The starting design is a 94-residue minibinder built from four helices. Helix 3 does most of the work, lying across the strands of the target, while helices 1 and 2 reach toward the end of the target's chain. The target is the ASP external chaperone domain-containing protein from Pseudoalteromonas, possibly one domain of it.

Target sequence: MKVLLIPALVFMAQATAEEILIAEPVQLSNHTFLSNGQSFAKVEGADLSPALYVGDQVAELNSHETYTLTGEIVAKLPTYVVAQKIADSLGLSLIYTREQRAIFKIDDQTMDLSLVLAQVQNLDSVISAQLGMKPDAIEAE

Starting design: SQEEIIRRLRARVMSGLSPRDRRYFRRRFREFLRRRRRRGQAAAASAAASSEELLEALEELKYDFYAELTFANNSEEKQRVIDEFLERLYELLQ

Structure prediction before any mutation:
């Protein structure tokens, strides 16, 4: 197995079988969303829906780095707020909570994460919330 | 073993970092390992005494790191989150 990102001038003589994903332009949906001050778009643009689902691949528009949505909602809460009550009221699982932080997760993988995020963000008891996502890039460690 | 736990935790953390943040984390993690090794030369093998409590604390640390990293807006904030994570890890593994 070989993967190596080879620039166009990479010297065709180096066509040794190296393990790297061939770099292709990321095809992006026209629908964007904001996370932590950065703009993202779905990578698989054939789906014209603005909906976001667990497992969807998204790209940060500035860097073109890609991420996969995990189905988690990461929230900041006042310390007096009981995160479990939020989870119960919205039908989410509470994965983690400590101090001013909570992580919720959808139980139904068919839920639109953008709508779930909005429900969390619109609660008076929530300071802020973001979609959980995991970077797709893998590098030697 | 504690070494295996650390190895798995490193891998899990690295998978959640951008390439730039991985580079920073690797450097600081090597420093963490050196610091820990120096301490281990003075301490006998007593690391397994409360492994259930340790595993619970490591799980909480992992989630707290993920949450703080998610809200970090720039490389300085992300580096600060990484530094705090490694310091808390060092304290947990005493």
């Amino acid at each position: 197995m070989k993967v190596l990102l080879i620039p166009a001038l990479v010297f065709m003589a180096q066509a040794t079988a190296e393990e790297i994903l061939i770099a292709e332009p990321v095809q992006l949906s026209n629908h964007t969303f904001l996370s932590n001050g950065q703009s993202f778009a779905k990578v698989e643009g054939a789906d014209l829906s603005p909906a976001l689902y667990v497992g969807d691949q998204v790209a940060e528009l500035n860097s073109h780095e890609t991420y996969t949505l995990t189905g988690e909602i990461v929230a900041k809460l006042p310390t007096y707020v009981v995160a479990q009550k939020i989870a119960d009221s919205l039908g989410l699982s509470l994965i983690y909570t400590r101090e001013q932080r909570a992580i919720f997760k959808i139980d139904d993988q068919t839920m639109d994460l953008s709508l779930v995020l909005a429900q969390v963000q619109n609660l008076d008891s929530v300071i802020s919330a973001q979609l959980g996502m995991k970077p797709d890039a893998i590098e030697a460690e | 073993s504690q070494e295996e736990i650390i190895r798995r935790l490193r891998a899990r953390v690295m998978s959640g970092l951008s390439p730039r943040d991985r580079r920073y984390f690797r450097r600081r993690f090597r420093e963490f390992l050196r610091r820990r090794r120096r301490r281990g030369q003075a301490a006998a093998a007593s690391a397994a005494a409360s492994s259930e409590e340790l595993l619970e604390a490591l799980e909480e640390l992992k989630y707290d790191f993920y949450a703080e990293l998610t809200f970090a807006n720039n490389s300085e904030e992300k580096q600060r989150v990484i530094d705090e994570f490694l310091e808390r890890l060092y304290e947990l593994l005493q």

Three patches of the binder matter at the outset. On helix 3, Y63 and Y66 cover the target's I103, with Y63 also against I95 and Y96, and Y66 against E72 and V74. Nearby, D64 and E68 form salt bridges with the target's R101. At the end of that helix, T70 and F71 meet V74 and the strand around Q130, and the backbones of T70 and A72 hydrogen-bond to N36. Farther off, R10 pairs with E141 and R22 reaches the backbone of A137.

The structures and the verdicts here are both computed; no binding has been measured.

Each variant is compared with the template, meaning the best design so far.

## Positions 17, 63 and 68

What happens when three charges arrive together: L to K at position 17, Y to E at position 63 and E to K at position 68? L17 only grazes the target's P135, Y63 lies against I95, Y96 and I103, and E68 holds a salt bridge with R101.

The combination is predicted to be strongly damaging, so the template stays. The model gives no reliable placement, so new contacts can't be read. One likely contributor is lysine at 68, which would repel R101 where glutamate attracts it, but the three mutations aren't separated.

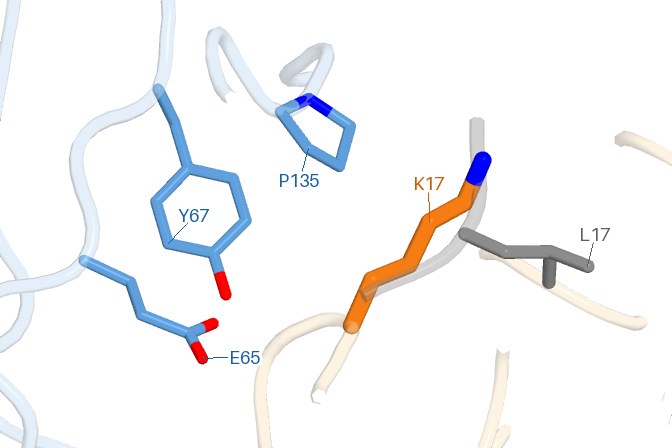
Close-up of L to K at position 17, laid onto the earlier design's pose, near the target's E65, Y67 and P135, with the old side chain gray, the new one orange and the target blue. In every panel, a dashed line is a polar contact in that particular model; a bond that most other predictions lack is treated as absent in the text.

## Position 18

Can a loop residue do more? The mutation is S to N at position 18, where the serine just brushes the target's E65 and P135.

It is predicted to be tolerated, with no real change, and the template stays. N18 now hydrogen-bonds to E65 and lies against it. Asparagine's larger polar side chain plausibly explains the contact, though the extra bond brings no computed gain.

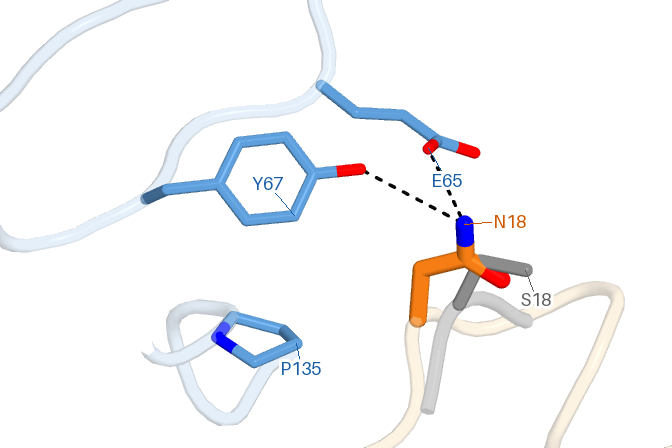
Close-up of S to N at position 18, with the target's E65, Y67 and P135.

## Positions 18 and 70

What if the loop gets S to T at position 18 while helix 3 gets T to K at position 70? S18 has only its light touch on E65 and P135. T70 lies against V74 and Q130, and its backbone hydrogen-bonds to N36.

The pair is disfavored by the calculation, and the template stays. Without a dependable pose, the new contacts are unknown. A long, charged lysine probably suits the nonpolar V74 less well than threonine, but the threonine at 18 could share the blame.

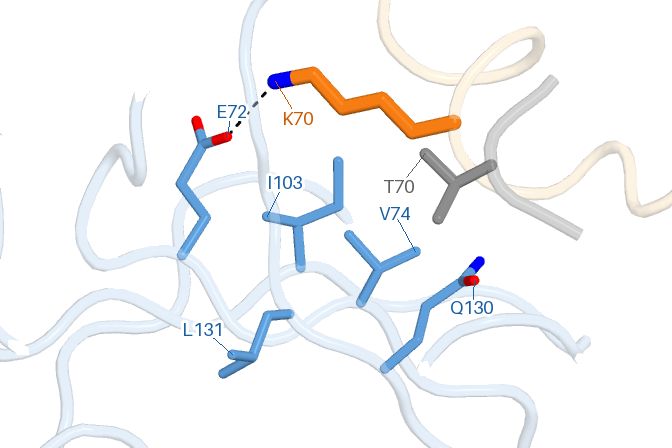
Close-up of T to K at position 70, with the target's E72, V74, I103, Q130 and L131.

## Position 14

Does swapping one nonpolar side chain for another matter on helix 1? The mutation is M to L at position 14, and M14 has no steady contact with the target.

Computed binding stays level, and the template is kept. L14 only skims the target's E139, while the binder's R22 now lies against that same residue. Two nonpolar side chains of similar size at the margin would be expected to behave alike.

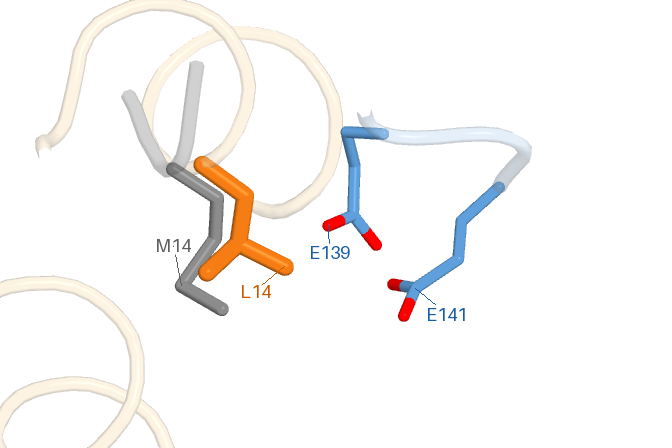
Close-up of M to L at position 14, with the target's E139 and E141.

## Positions 26 and 71

How much does the end of helix 3 depend on its aromatic ring? This variant combines R to A at position 26 with F to K at position 71. R26 hardly meets E139, whereas F71 spreads over V74, A75, K76, S128, A129 and Q130.

The modelled interaction gets much weaker, and the template stays. There is no trustworthy pose to inspect. Lysine at 71 would bring a positive charge toward the target's K76 and give up the ring's nonpolar surface, a plausible cause, though the two mutations were made together.

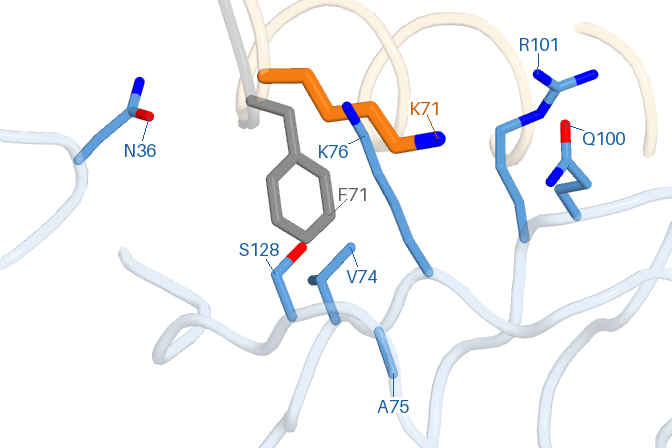
Close-up of F to K at position 71, laid onto the earlier design's pose, with the target's N36, V74, A75, K76, Q100, R101 and S128.

## Positions 19, 63 and 68

Can helix 3 trade polar groups for greasier ones? The variant carries P to R at position 19, Y to L at position 63 and E to M at position 68. P19 barely reaches E65, Y63 covers I95, Y96 and I103, and E68 has its salt bridge with R101.

The combination is predicted to be advantageous and becomes the new template. L63 keeps Y96 and I103 but drops I95. M68 still lies against R101 without the salt bridge, and the binder's A67 now meets I103. Nonpolar side chains plausibly suit this patch, but no single mutation can claim the gain.

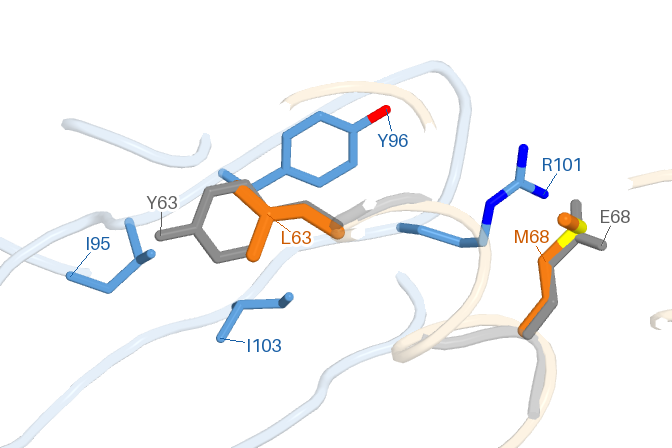
Close-up of Y to L at position 63 and E to M at position 68, with the target's I95, Y96, R101 and I103.

## Positions 19 and 26

Does helix 2 need its arginines? Here R to Y at position 19 joins R to E at position 26. In the template, R19 lightly touches E65, and R26 forms a salt bridge with E141.

Computed binding is essentially unchanged, so the template stays. Y19 touches E65 as lightly as before, and E26 has no steady contact. Glutamate can't pair with the acidic E141, yet losing that salt bridge costs nothing visible in this pair.

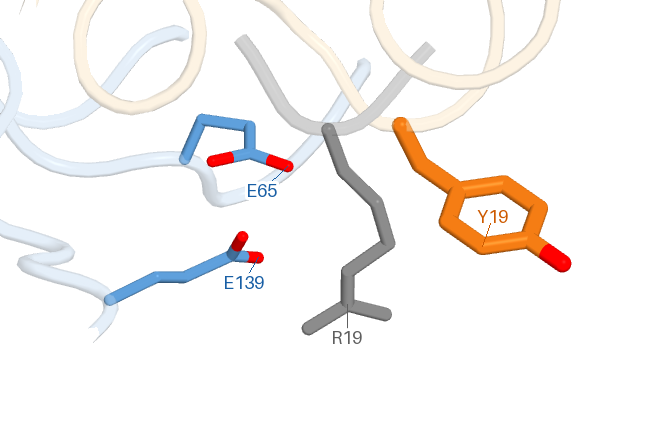
Close-up of R to Y at position 19, with the target's E65 and E139.

## Positions 18 and 71

What if the end of helix 3 stays nonpolar but becomes smaller? The mutations are S to N at position 18 and F to L at position 71. S18 grazes E65, Y67 and P135, while F71 spans V74, A75, K76, S128, A129 and Q130.

The modelled interaction gets much stronger, and this variant becomes the template. N18 lies against E65. L71 keeps V74, A75 and K76 but gives up the other three, and the binder's Y66 loses V74. Leucine may simply be a better size here; asparagine at 18 was neutral alone in the starting design, but its share here is untested.

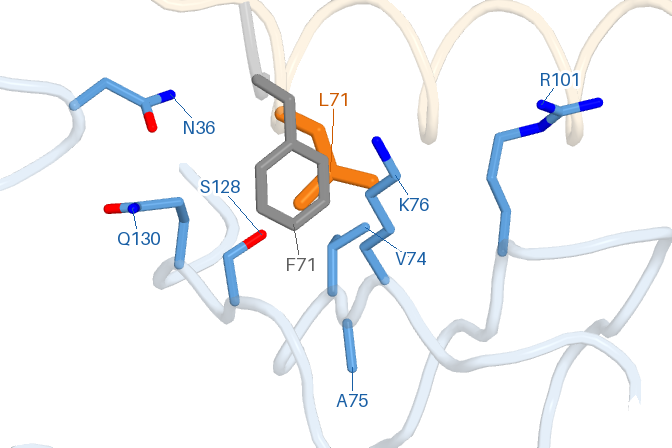
Close-up of F to L at position 71, with the target's N36, V74, A75, K76, R101, S128 and Q130.

## Position 26

Does it matter which positive side chain sits on helix 2? The mutation is R to K at position 26, where the arginine rests against the target's E141.

The swap is predicted to be tolerated, and the template remains. K26 rests against E141 too. Both side chains are positive, so similar behavior beside an acidic residue is unsurprising.

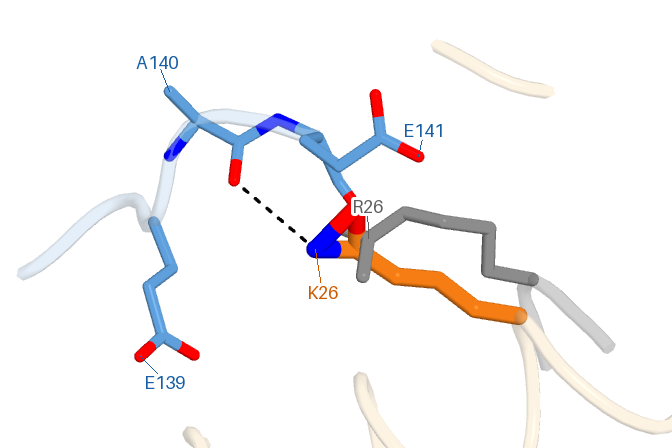
Close-up of R to K at position 26, with the target's E139, A140 and E141.

## Position 63

Would the tyrosine be welcome back? This variant makes L to Y at position 63, replacing a leucine that lies against Y96.

The calculation sees no meaningful difference, and the template stays. Y63 recovers I95, Y96 and I103, and the backbone of the binder's S15 hydrogen-bonds to K134. Leucine and tyrosine can both offer nonpolar surface to this patch, which may be why they come out even.

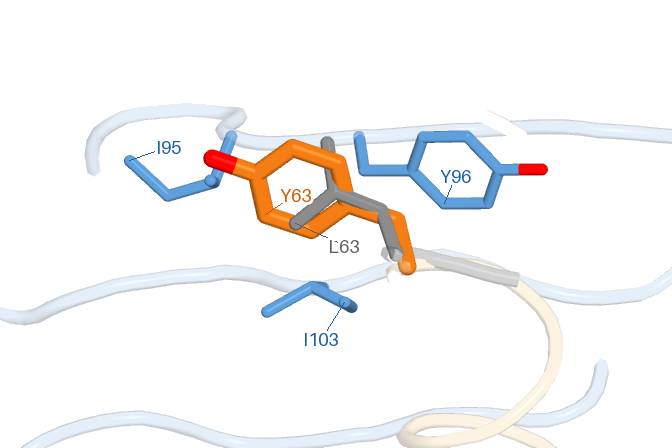
Close-up of L to Y at position 63, with the target's I95, Y96 and I103.

## Position 43

Can a residue far from the target matter? The mutation is A to G at position 43, in the long loop before helix 3, where the alanine has no steady contact.

It is favored by the calculation and carried forward as the template. G43 doesn't contact the target either, so the contacts don't explain the gain. Glycine gives a loop more freedom, which is a possible reason but not one the model demonstrates.

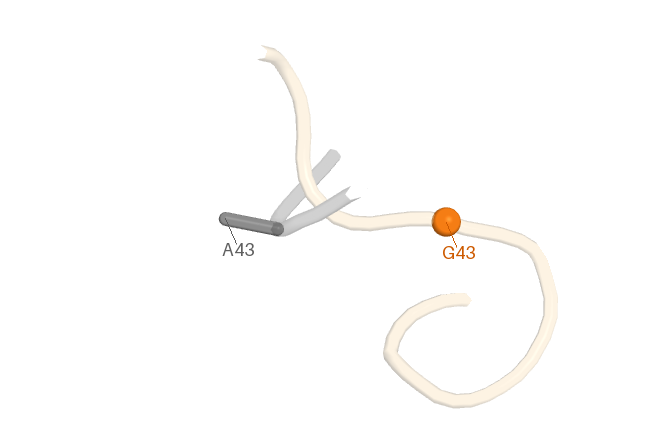
Close-up of A to G at position 43, with the old binder laid onto the new pose and no target residue close enough to be drawn.

## Positions 66 and 78

Can a charge replace an aromatic ring beside an acidic residue? Y to K at position 66 comes with K to R at position 78. Y66 hydrogen-bonds to E72 and lies against it and I103; K78 has no steady contact.

Computed binding holds steady, and the template stays. K66 forms a salt bridge with E72, and R19 forms one with E65, while E60's backbone loses its hydrogen bond to Y96. The attraction between lysine and E72 plausibly offsets the lost ring.

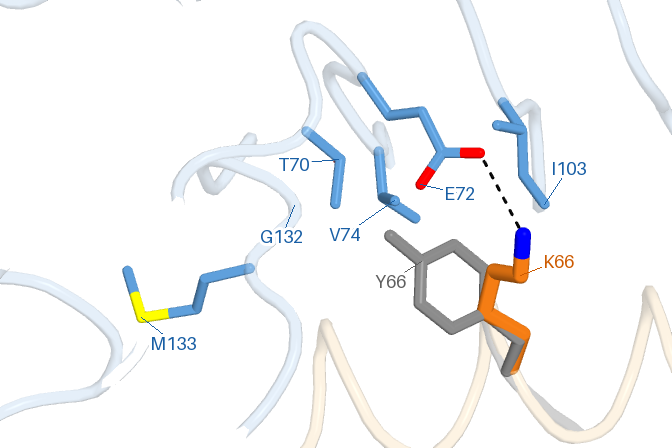
Close-up of Y to K at position 66, with the target's T70, E72, V74, I103, G132 and M133.

## Positions 46 and 73

Do extra positive charges in the loops help? The variant has S to K at position 46 and N to R at position 73. S46 is clear of the target, and N73 only skirts N36.

The pair is predicted to be neutral, leaving the template in place. K46 makes no steady contact and R73 still only skirts N36, though D64 loses its salt bridge with R98. Neither new charge finds an acidic partner, which fits the lack of gain.

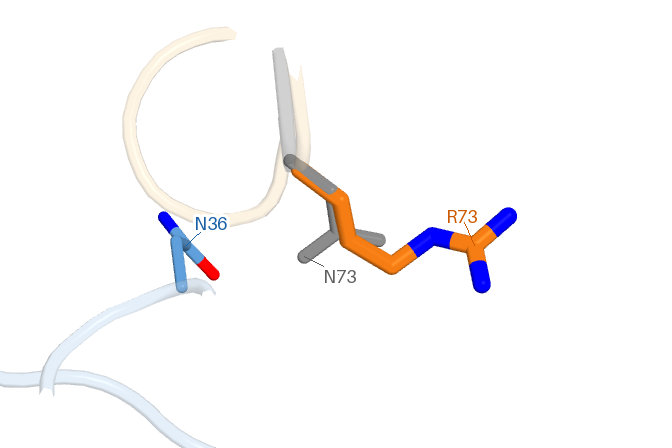
Close-up of N to R at position 73, with the target's N36.

## Positions 63, 64 and 73

How much rests on the aspartate in helix 3? L to M at position 63, D to H at position 64 and N to D at position 73 are made together. L63 lies against Y96 and I103, D64 forms salt bridges with R98 and R101, and N73 barely meets N36.

Computed binding goes down sharply, and the template stays. H64 hydrogen-bonds to Y96 but has no salt bridge, M63 loses I103, and D73 has no steady contact. New salt bridges from R12, R19 and R22 to acidic target residues don't rescue the result. Losing the negative charge beside two arginines is a likely contributor, though not an isolated one.

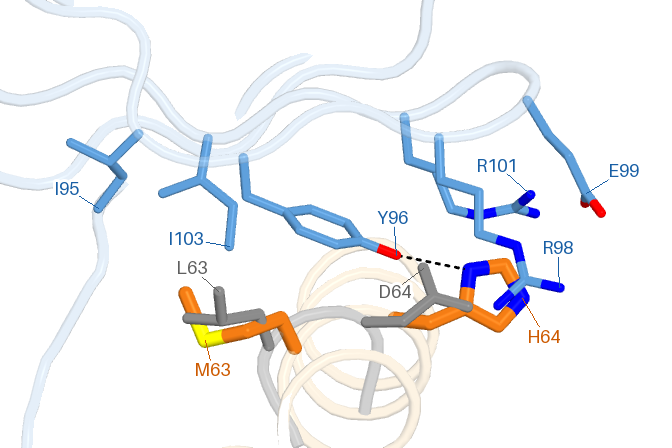
Close-up of L to M at position 63 and D to H at position 64, with the target's I95, Y96, R98, E99, R101 and I103.

## Position 49

Is the long loop sensitive to a small polar change? The mutation is A to S at position 49, where the alanine has no steady contact.

The calculation treats the two as equivalent, and the template is kept. S49 doesn't contact the target either. A small change away from the interface would be expected to do little.

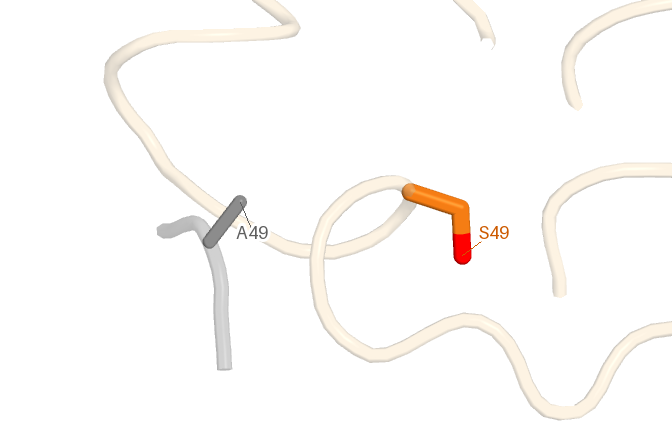
Close-up of A to S at position 49, with the old binder laid onto the new pose and no target residue close enough to be drawn.

## Positions 18, 55 and 73

Does the loop asparagine earn its place? This variant combines N to S at position 18, L to E at position 55 and N to K at position 73. N18 lies against E65 and Y67 and hydrogen-bonds to Y67; L55 has no steady contact, and N73 barely meets N36.

The set is predicted to be tolerated, and the template stays. S18 only grazes E65, Y67 and P135, E55 touches nothing steadily, and K73 hardly reaches N36. Serine is too small to match asparagine's contacts, but their loss doesn't show in the overall result.

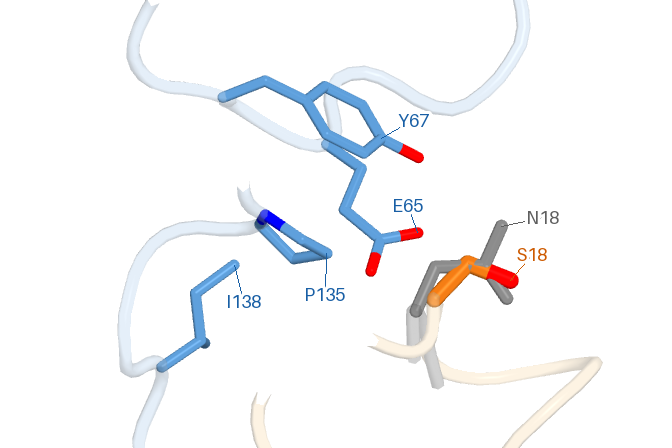
Close-up of N to S at position 18, with the target's E65, Y67, P135 and I138.

## Position 73

What does arginine do here by itself? The mutation is N to R at position 73, where the asparagine just reaches N36.

Computed binding stays where it was, and so does the template. R73 again makes only slight contact with N36. That neutral residue offers no opposite charge, so a longer positive side chain has little to gain.

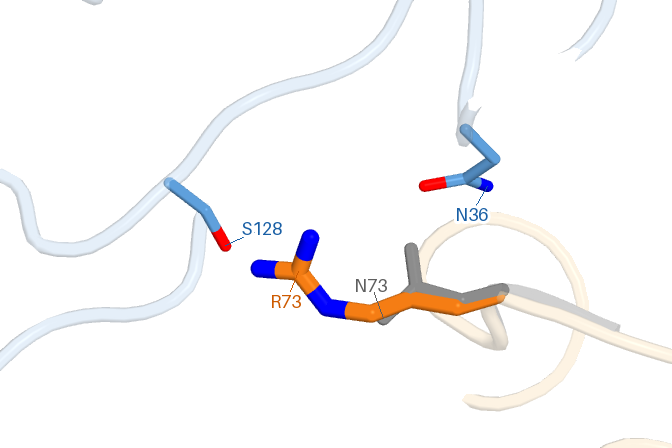
Close-up of N to R at position 73 alone, with the target's N36 and S128.

## Positions 19, 20 and 63

Can helix 2 and helix 3 change character together? R to P at position 19, R to E at position 20 and L to E at position 63 are combined. R19's backbone hydrogen-bonds to E65, R20 lightly touches E65, and L63 lies against Y96 and I103.

The combination is predicted to be severely damaging, and the template stays. P19 rests against E65 without the hydrogen bond, E20 has no steady contact, and E63 keeps Y96 but loses I103. R22 gains a salt bridge with E139, while D64 loses its own with R98. A charged side chain probably suits the nonpolar I103 poorly, but the blame can't be divided.

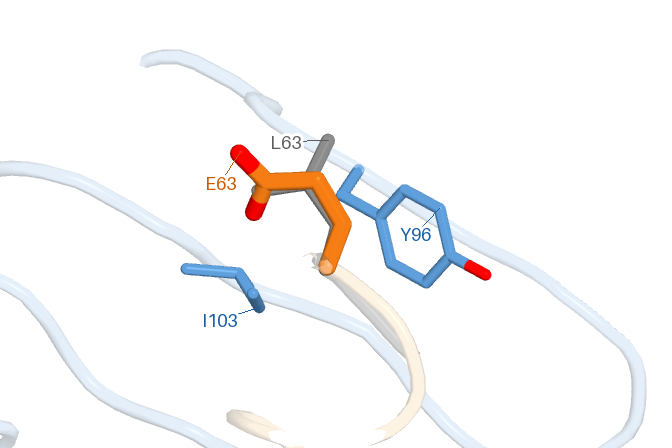
Close-up of L to E at position 63, with the target's Y96 and I103.

## Positions 18, 19 and 71

Would larger rings grip better? The variant carries N to Y at position 18, R to H at position 19 and L to F at position 71. N18 contacts E65 and Y67, R19's backbone hydrogen-bonds to E65, and L71 covers V74, A75 and K76.

The modelled interaction gets much weaker, and the template stays. Y18 adds P135 and a hydrogen bond to the backbone of T66, and F71 regains S128 and Q130, but H19 loses its steady contact and D64 its salt bridge with R98. The added contacts don't explain the drop; the extra bulk may fit poorly.

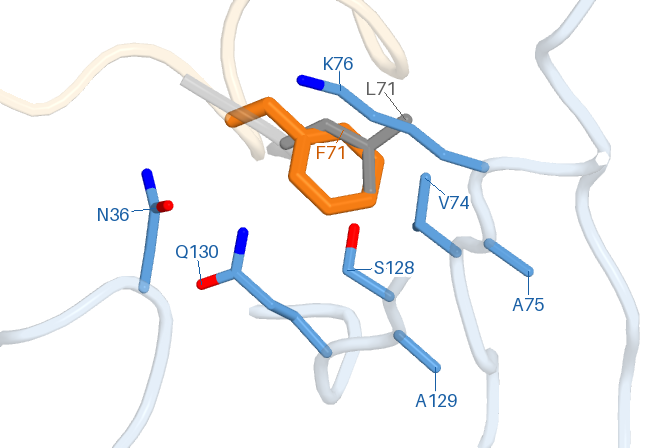
Close-up of L to F at position 71, with the target's N36, V74, A75, K76, S128, A129 and Q130.

## The design that leads

The overall best is the template that arose with A to G at position 43. It differs from the start by N18, R19, G43, L63, M68 and L71, and is predicted to be far stronger than the starting design.

Final design: SQEEIIRRLRARVMSGLNRRDRRYFRRRFREFLRRRRRRGQAGAASAAASSEELLEALEELKLDFYAMLTLANNSEEKQRVIDEFLERLYELLQ

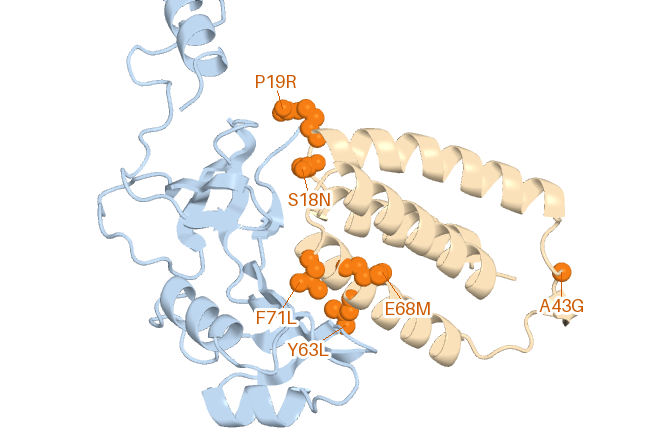
The whole final complex, with the target pale blue, the binder pale orange and the side chains that differ from the start shown as orange spheres.

## What this target wants from a binder

The predictions favor a helix that is nonpolar where it meets I103 and V74 and negative where it meets the arginines. At position 63, leucine and tyrosine are interchangeable, while glutamate appears only in variants that fall sharply. At 71, a nonpolar side chain is favored, with leucine apparently better than phenylalanine; lysine appears in a strongly damaging pair. All of the evidence at 71 comes from combined mutations.

Aspartate at 64 faces R98 and R101, and its negative charge looks worth keeping. Position 68 accepts methionine in the leading design, so a salt bridge to R101 isn't essential there; lysine is a risk. At 66, tyrosine or lysine can answer E72. Threonine at 70 is the safer choice, since lysine appears only in a weaker pair.

Around E65, serine or asparagine serves at 18, and larger residues there appear only in weaker combinations. Positions 14, 26, 49 and 73 give little return, although aspartate at 73 was tried only in a failing set. Glycine at 43 is a reminder that a residue can help the prediction without touching the target. Above all, added contacts are no guarantee: the calculation favors the right character and size at helix 3 over sheer coverage.